Engineer: The target is a DUF1330 domain-containing protein from Alphaproteobacteria: MPKGYWVSAHRNLPDTDKYEAYAKLAVPAIEKNGGRFLVRSVTETAVENGLTGFRTVVIEFNSYEQAVAAYHSESYQNAVKELGGTQDRDFRIIEGN

The starting antibody Fv, numbered sequentially along each chain, is: VH: EVQLVESGGGLVQPKGSLKLSCAASGFIFSWSEMNWVRQAPGKGLEWVARILDEDDNYVTYYADSVKDRFTISRDDSQSMLYLQMNNLKTEDTAMYYCVRFIFKYWGQGTSVTVSS VL: DIQMTQSPASLSASVGETVTITCRASGNIRKALAWFQQKQGKSPQLLVYNAKKLVDGVPSRFSGSGSGTQYSLKINSLQPEDFGSYYCQHLGLDTITFGGGTKLEIK

In silico complex, binder last:
Amino acid sequence: MPKGYWVSAHRNLPDTDKYEAYAKLAVPAIEKNGGRFLVRSVTETAVENGLTGFRTVVIEFNSYEQAVAAYHSESYQNAVKELGGTQDRDFRIIEGN
Amino acid sequence: EVQLVESGGGLVQPKGSLKLSCAASGFIFSWSEMNWVRQAPGKGLEWVARILDEDDNYVTYYADSVKDRFTISRDDSQSMLYLQMNNLKTEDTAMYYCVRFIFKYWGQGTSVTVSS
Amino acid sequence: DIQMTQSPASLSASVGETVTITCRASGNIRKALAWFQQKQGKSPQLLVYNAKKLVDGVPSRFSGSGSGTQYSLKINSLQPEDFGSYYCQHLGLDTITFGGGTKLEIK
Repeated sequence: MPKGYWVSAHRNLPDTDKYEAYAKLAVPAIEKNGGRFLVRSVTETAVENGLTGFRTVVIEFNSYEQAVAAYHSESYQNAVKELGGTQDRDFRIIEGN
Repeated sequence: EVQLVESGGGLVQPKGSLKLSCAASGFIFSWSEMNWVRQAPGKGLEWVARILDEDDNYVTYYADSVKDRFTISRDDSQSMLYLQMNNLKTEDTAMYYCVRFIFKYWGQGTSVTVSS
Repeated sequence: DIQMTQSPASLSASVGETVTITCRASGNIRKALAWFQQKQGKSPQLLVYNAKKLVDGVPSRFSGSGSGTQYSLKINSLQPEDFGSYYCQHLGLDTITFGGGTKLEIK
């Protein structure tokens, strides 16, 4: 069964208060919806148009459908409200091989 | 609320050593990148050192002026940040600030004077 | 490493005037730039991050702008509490660099 993935490359720095409030809700929401953190780190190496110094997050789900549902879940969307539009994320949901 | 309280500053002779501490509260310390910034009397701000959190394996970075003499470290279980300063020079004389990334929260500073 | 050139080094202005402080980076810093105010004897205070995002509670007469290598802080209608020193800061991956500062004095 192909896995599903969240791939999120940040393009700006966090508002740390808002990001902390987001993460307090987002981490449990992601785990409750079956997500597993594979990457959650500041990007040190970037090529072409990639950006260093901002966070990259990769989260694995048991399926693409589960990954899509997790993003739209009430619990995750409540977390997103805490960001208040302050975080610019290149956020992709994609099926693995 | 968020508090950062530096301590350990003082008067020290050149080539001496000193260890600064910063007690943090009011935020999740283990999720935060921490920094030291200094300001010499009557001068501007100078970044000194940076330590990332557990997700980034506690990677450290230093200004060239302090590299190989200063060591930044942290204790997440006690919410403490440290700066070990060795082989001190008169140009290290400054107020030292403990700072949470993205530099919104600063301590009040601890004064270090390096003088013979 | 990125060099930050802040200008002017000092500035005199009257209450009610509008002033602009600039920072030039030696390379593209992708809007990873902050502005600080420091009053004498106090810790610096963050005003702006990500080049133009105003910190909650900072008066709207402050605004940040710029992209690439050139950035500005504008203070409209100066108030008595706005006098002090201002610093820009680049938040790089490895290192963090402050501009040289601007002392804003009452005329």

Analyst: Every structure and binding outcome here is predicted rather than measured.

Engineer: Light-chain G92, in CDR-L3, has no consistent target contact. I claim G92A binds better than the parent sequence. Agree or disagree?

Analyst: Disagree; it is predicted to bind worse, so we keep glycine. Alanine makes no lasting contact either. Heavy-chain I102 gains target L13, but light-chain L93 loses target G53. The loop may need glycine's flexibility to position its neighbor.

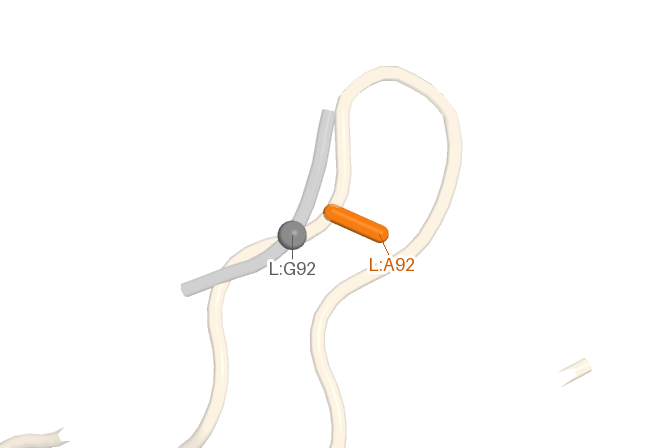
Light-chain G92A has no target residue near enough to draw; close-ups show old side chains gray, new ones orange and target residues blue. Throughout, dashed lines are the polar contacts of just the one model drawn; only those that persist from model to model count as bonds in the text.

Engineer: Heavy-chain V59, in CDR-H2, has no regular contact. Is V59L a weaker or stronger partner for the target?

Analyst: Neither, by prediction, so valine stays. The longer leucine only grazes target E44, probably too lightly to matter.

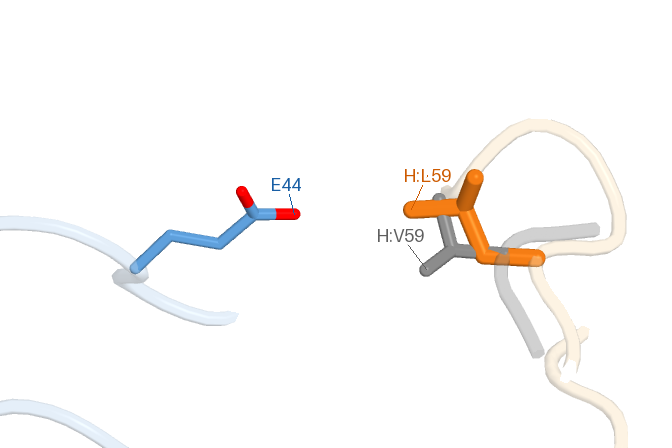
Heavy-chain V59L is shown with target E44.

Engineer: Light-chain A32, in CDR-L1, brushes target L13 and F54, while T95, in CDR-L3, has no stable contact. Would A32V/T95S count as affinity-maturing?

Analyst: Yes, predicted affinity rises, and this becomes the parent sequence. Valine rests against both hydrophobic residues, while serine stays out of contact. Heavy-chain Y61 gains a hydrogen bond to target E44, and heavy-chain I102 trades target P14 for L13. Fuller hydrophobic packing is a plausible cause, but neither swap is tested alone.

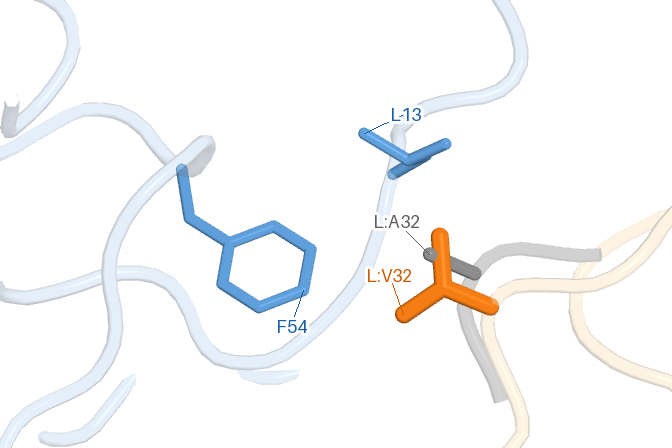
Light-chain A32V is shown with target L13 and F54.

Engineer: Heavy-chain F27, in CDR-H1, skims target E20, and I102, in CDR-H3, lies against target L13 and T16. Does F27S/I102V improve or worsen binding?

Analyst: It worsens predicted binding sharply and is dropped. Serine still skims E20, while valine meets target L13 and P14 and forms a backbone hydrogen bond with T16. However, heavy-chain I28 and W31 lose packing on target E20, and W31 also loses target K24. F27 may brace CDR-H1 against that helix, though either swap could be responsible.

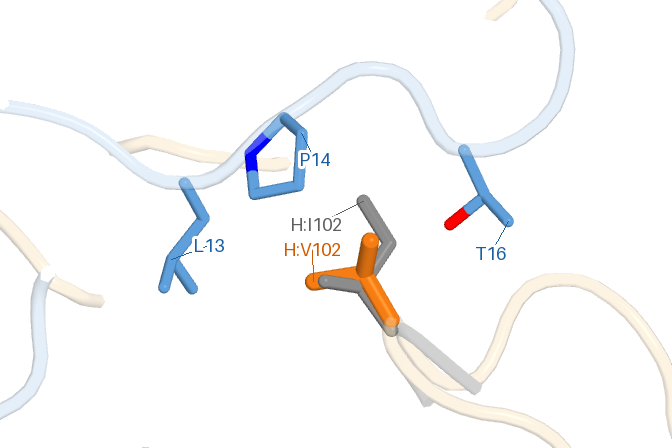
Heavy-chain I102V is shown with target L13, P14 and T16.

Engineer: Light-chain L91, in CDR-L3, leans on target L13. For binding, is L91D an upgrade or a downgrade?

Analyst: A predicted upgrade, and it is carried forward. Aspartate has no sustained target contact, and heavy-chain K104 loses a salt bridge to target D15. Meanwhile, heavy-chain F101 gains target P14 and light-chain L93 gains target V42. The benefit looks indirect: removing leucine may let nearby loops settle better.

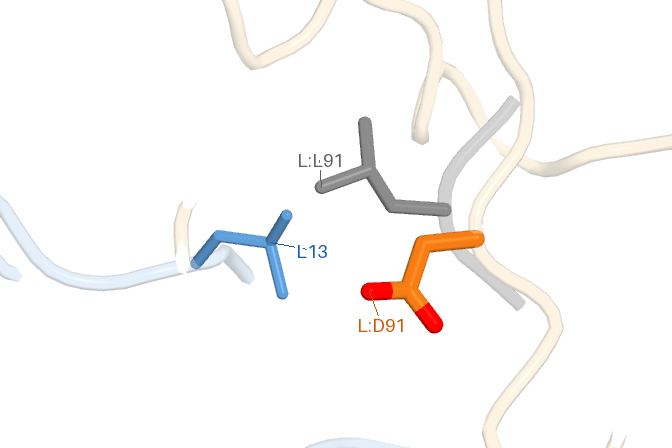
Light-chain L91D is shown with target L13.

Engineer: Light-chain R30, in CDR-L1, sits against target L51 and hydrogen-bonds to the backbone of target T52. Is binding diminished in R30N?

Analyst: No, predicted binding is about the same, and arginine stays. Asparagine loses the hydrogen bond and only brushes target L51 and F54, which suggests arginine's contacts contribute little.

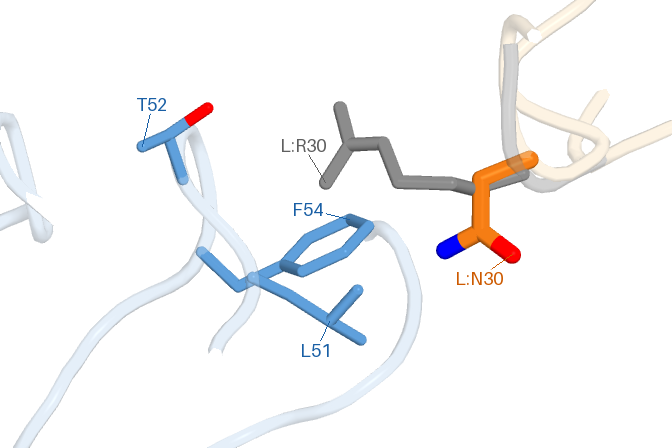
Light-chain R30N is shown with target L51, T52 and F54.

Engineer: Heavy-chain D56, in CDR-H2, contacts target strand residues S41 and V42 and hydrogen-bonds to the V42 backbone. I claim D56N beats the parent sequence. Agree or disagree?

Analyst: Disagree; they are predicted to be about equal, so the swap is not kept. Similarly shaped asparagine preserves those contacts, so the negative charge seems dispensable.

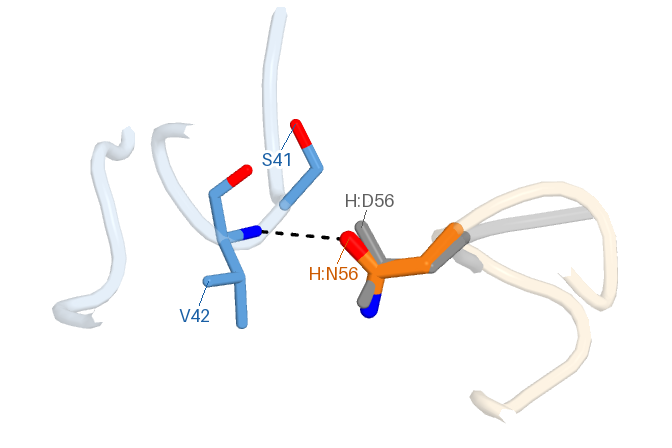
Heavy-chain D56N is shown with target S41 and V42.

Engineer: Light-chain R30 meets target L51 and the T52 backbone, while light-chain D91 has no consistent contact. Is R30K/D91L a weaker or stronger partner?

Analyst: Weaker, the prediction says, so we discard it. Lysine keeps L51 but loses the hydrogen bond. Leucine regains target L13, while heavy-chain F101 loses target P14 and light-chain L93 loses target V42. That undoes the gains seen with L91D, making leucine the likelier cause, although lysine may contribute.

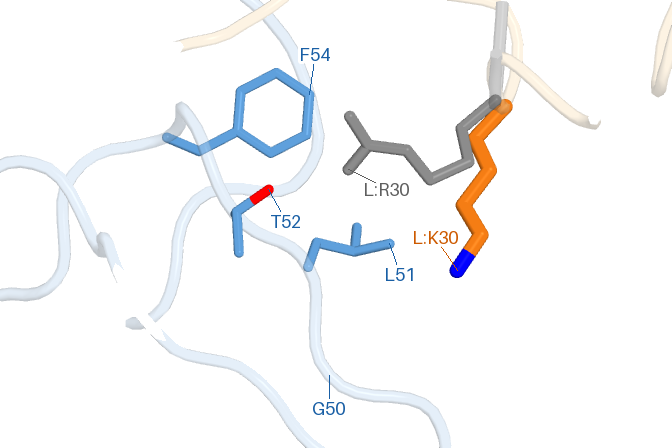
Light-chain R30K is shown with target G50, L51, T52 and F54.

Engineer: Take light-chain R30 again, with the same contacts, plus light-chain framework Y49, which lightly touches target L13, P14 and D15. Would R30H/Y49A mature affinity?

Analyst: No, it erodes predicted affinity severely and is set aside. Histidine retains only L51, and alanine has no lasting contact. Heavy-chain F101 exchanges packing on target P14 for a backbone hydrogen bond with target T16, and heavy-chain K104 pairs with target D15. Tyrosine's ring may support this region, but the swaps' effects cannot be separated.

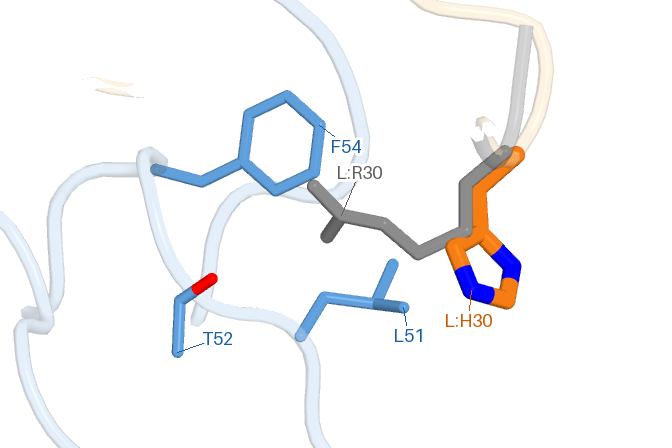
Light-chain R30H is shown with target L51, T52 and F54.

Engineer: Heavy-chain I102 currently rests on target L13. Can you tell me whether I102Y improves or worsens binding?

Analyst: It worsens modelled binding considerably, so isoleucine stays. Tyrosine covers target L13, P14 and T16, and heavy-chain R100 also reaches T16, but heavy-chain W31 loses target E20. The bulky ring may shift the antibody against the helix, outweighing the added contacts.

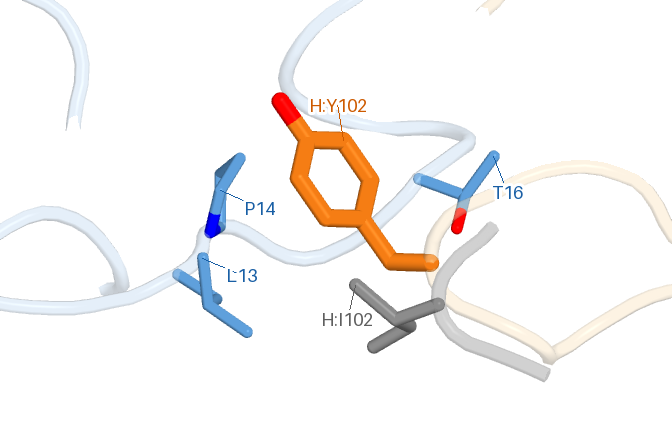
Heavy-chain I102Y is shown with target L13, P14 and T16.

Engineer: Heavy-chain D56 still contacts target S41 and V42, including the V42 backbone. Is D56S an upgrade or a downgrade?

Analyst: An upgrade in the predictions, giving a new parent sequence. Serine releases S41 but keeps the packing and hydrogen bond at V42. Heavy-chain E33 gains a salt bridge to target R55, while heavy-chain L52 and V59 settle against target V42 and E44, respectively. Since removing the charge with asparagine changes little, serine's smaller size probably allows the closer fit.

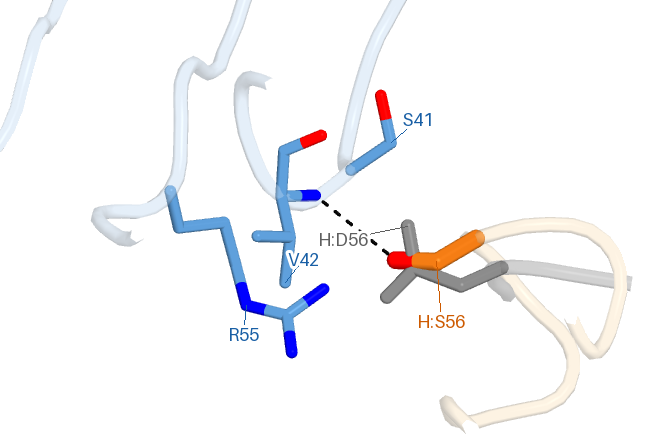
Heavy-chain D56S is shown with target S41, V42 and R55.

Engineer: Heavy-chain I102 now spans target L13, P14 and T16. Is binding diminished in I102P?

Analyst: No, it is predicted to hold roughly level, and we retain isoleucine. Proline keeps P14 and T16 but loses L13. Heavy-chain R100 loses its salt bridge to target D17, though it and heavy-chain Y105 gain T16, and light-chain Y49 hydrogen-bonds to target D15. These changes may cancel, with compact proline fitting where tyrosine struggles.

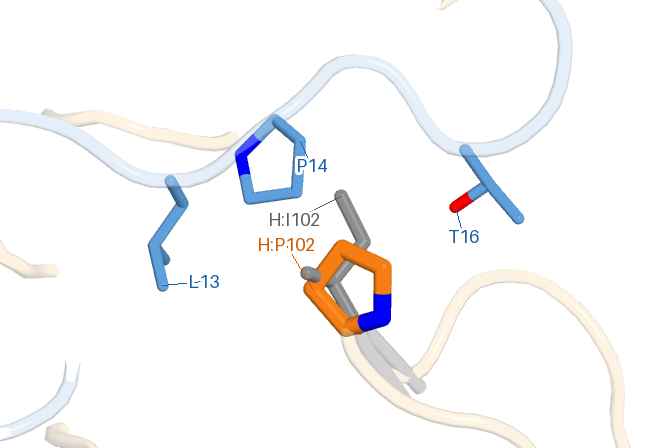
Heavy-chain I102P is shown with target L13, P14 and T16.

Engineer: Heavy-chain S56 touches target V42 and hydrogen-bonds to its backbone, and light-chain V32 lies against target L13 and F54. I claim heavy-chain S56N with light-chain V32L binds better. Agree or disagree?

Analyst: Disagree; predicted binding is far worse, and neither is kept. Asparagine adds target S41 and leucine keeps valine's partners, but the heavy-chain E33, L52 and V59 contacts gained with serine vanish. Restoring bulk at heavy-chain 56 probably undoes that fit. Leucine may add crowding, though its share is unknown.

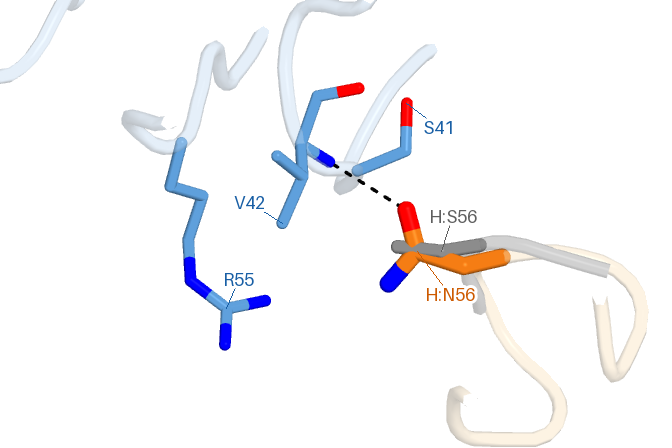
Heavy-chain S56N is shown with target S41, V42 and R55.

Engineer: Light-chain R30 now contacts only target L51. Is R30T a weaker or stronger partner?

Analyst: Apparently neither, as modelled, so arginine remains. Threonine just grazes L51. Heavy-chain F101 and I102 lose target P14 and light-chain V32 loses target L13, while heavy-chain K104 gains a salt bridge to target D15. The contacts do not clearly explain the even result.

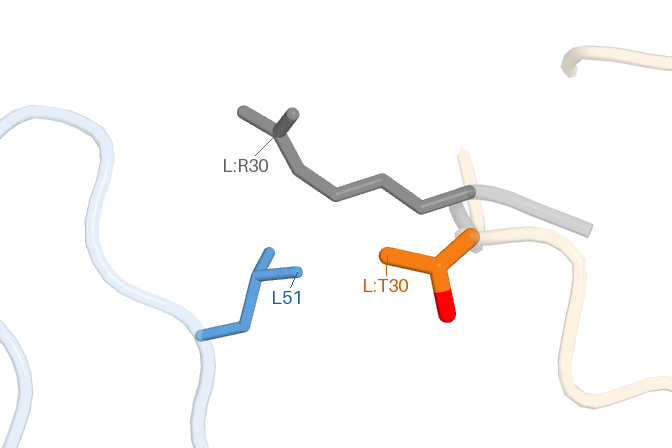
Light-chain R30T is shown with target L51.

Engineer: In this parent sequence, with light-chain R30 resting on target L51, would R30N be affinity-maturing?

Analyst: No, predicted affinity stays flat, and the swap is not adopted. Asparagine makes only glancing contact with L51, again suggesting that this position needs neither length nor charge.

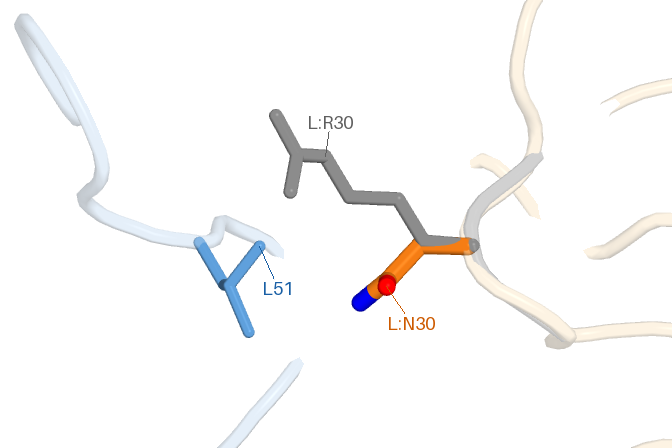
Light-chain R30N is shown with target L51.

Engineer: Which design comes out best overall?

Analyst: The one with light-chain A32V/L91D/T95S and heavy-chain D56S. It is predicted to bind far better than the start, with a confidently modelled interface: VH: EVQLVESGGGLVQPKGSLKLSCAASGFIFSWSEMNWVRQAPGKGLEWVARILDEDSNYVTYYADSVKDRFTISRDDSQSMLYLQMNNLKTEDTAMYYCVRFIFKYWGQGTSVTVSS VL: DIQMTQSPASLSASVGETVTITCRASGNIRKVLAWFQQKQGKSPQLLVYNAKKLVDGVPSRFSGSGSGTQYSLKINSLQPEDFGSYYCQHDGLDSITFGGGTKLEIK

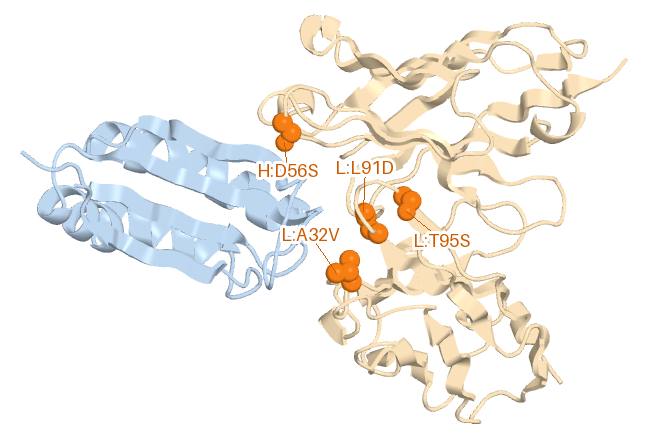
The final complex shows the target in pale blue, the binder in pale orange and side chains that differ from the start as orange spheres.

Engineer: What does this target want from a binder?

Analyst: The predictions favor hydrophobic cover for target L13, P14 and F54, supplied by heavy-chain F101 and I102 and light-chain V32. Along the target's helix, heavy-chain I28 and W31 pack around E20 and K24, while positive heavy-chain R100 and K104 pair with D17, and R100 also with E20. Negative heavy-chain E33 and D53 meet target R55, and heavy-chain D55 meets target R40. Most of these positions are never varied, so their roles are inferred from contacts.

The swaps point to a small hydrogen-bonding serine at heavy-chain 56 beside target V42, aspartate over leucine at light-chain 91, and glycine at light-chain 92. Light-chain 30 tolerates asparagine or threonine. The predictions argue against tyrosine at heavy-chain 102, and caution against shrinking heavy-chain F27 or light-chain Y49 or enlarging light-chain V32, though those three change only in paired swaps. Overall, they favor side chains that let their neighbors fit, even at the cost of a direct contact.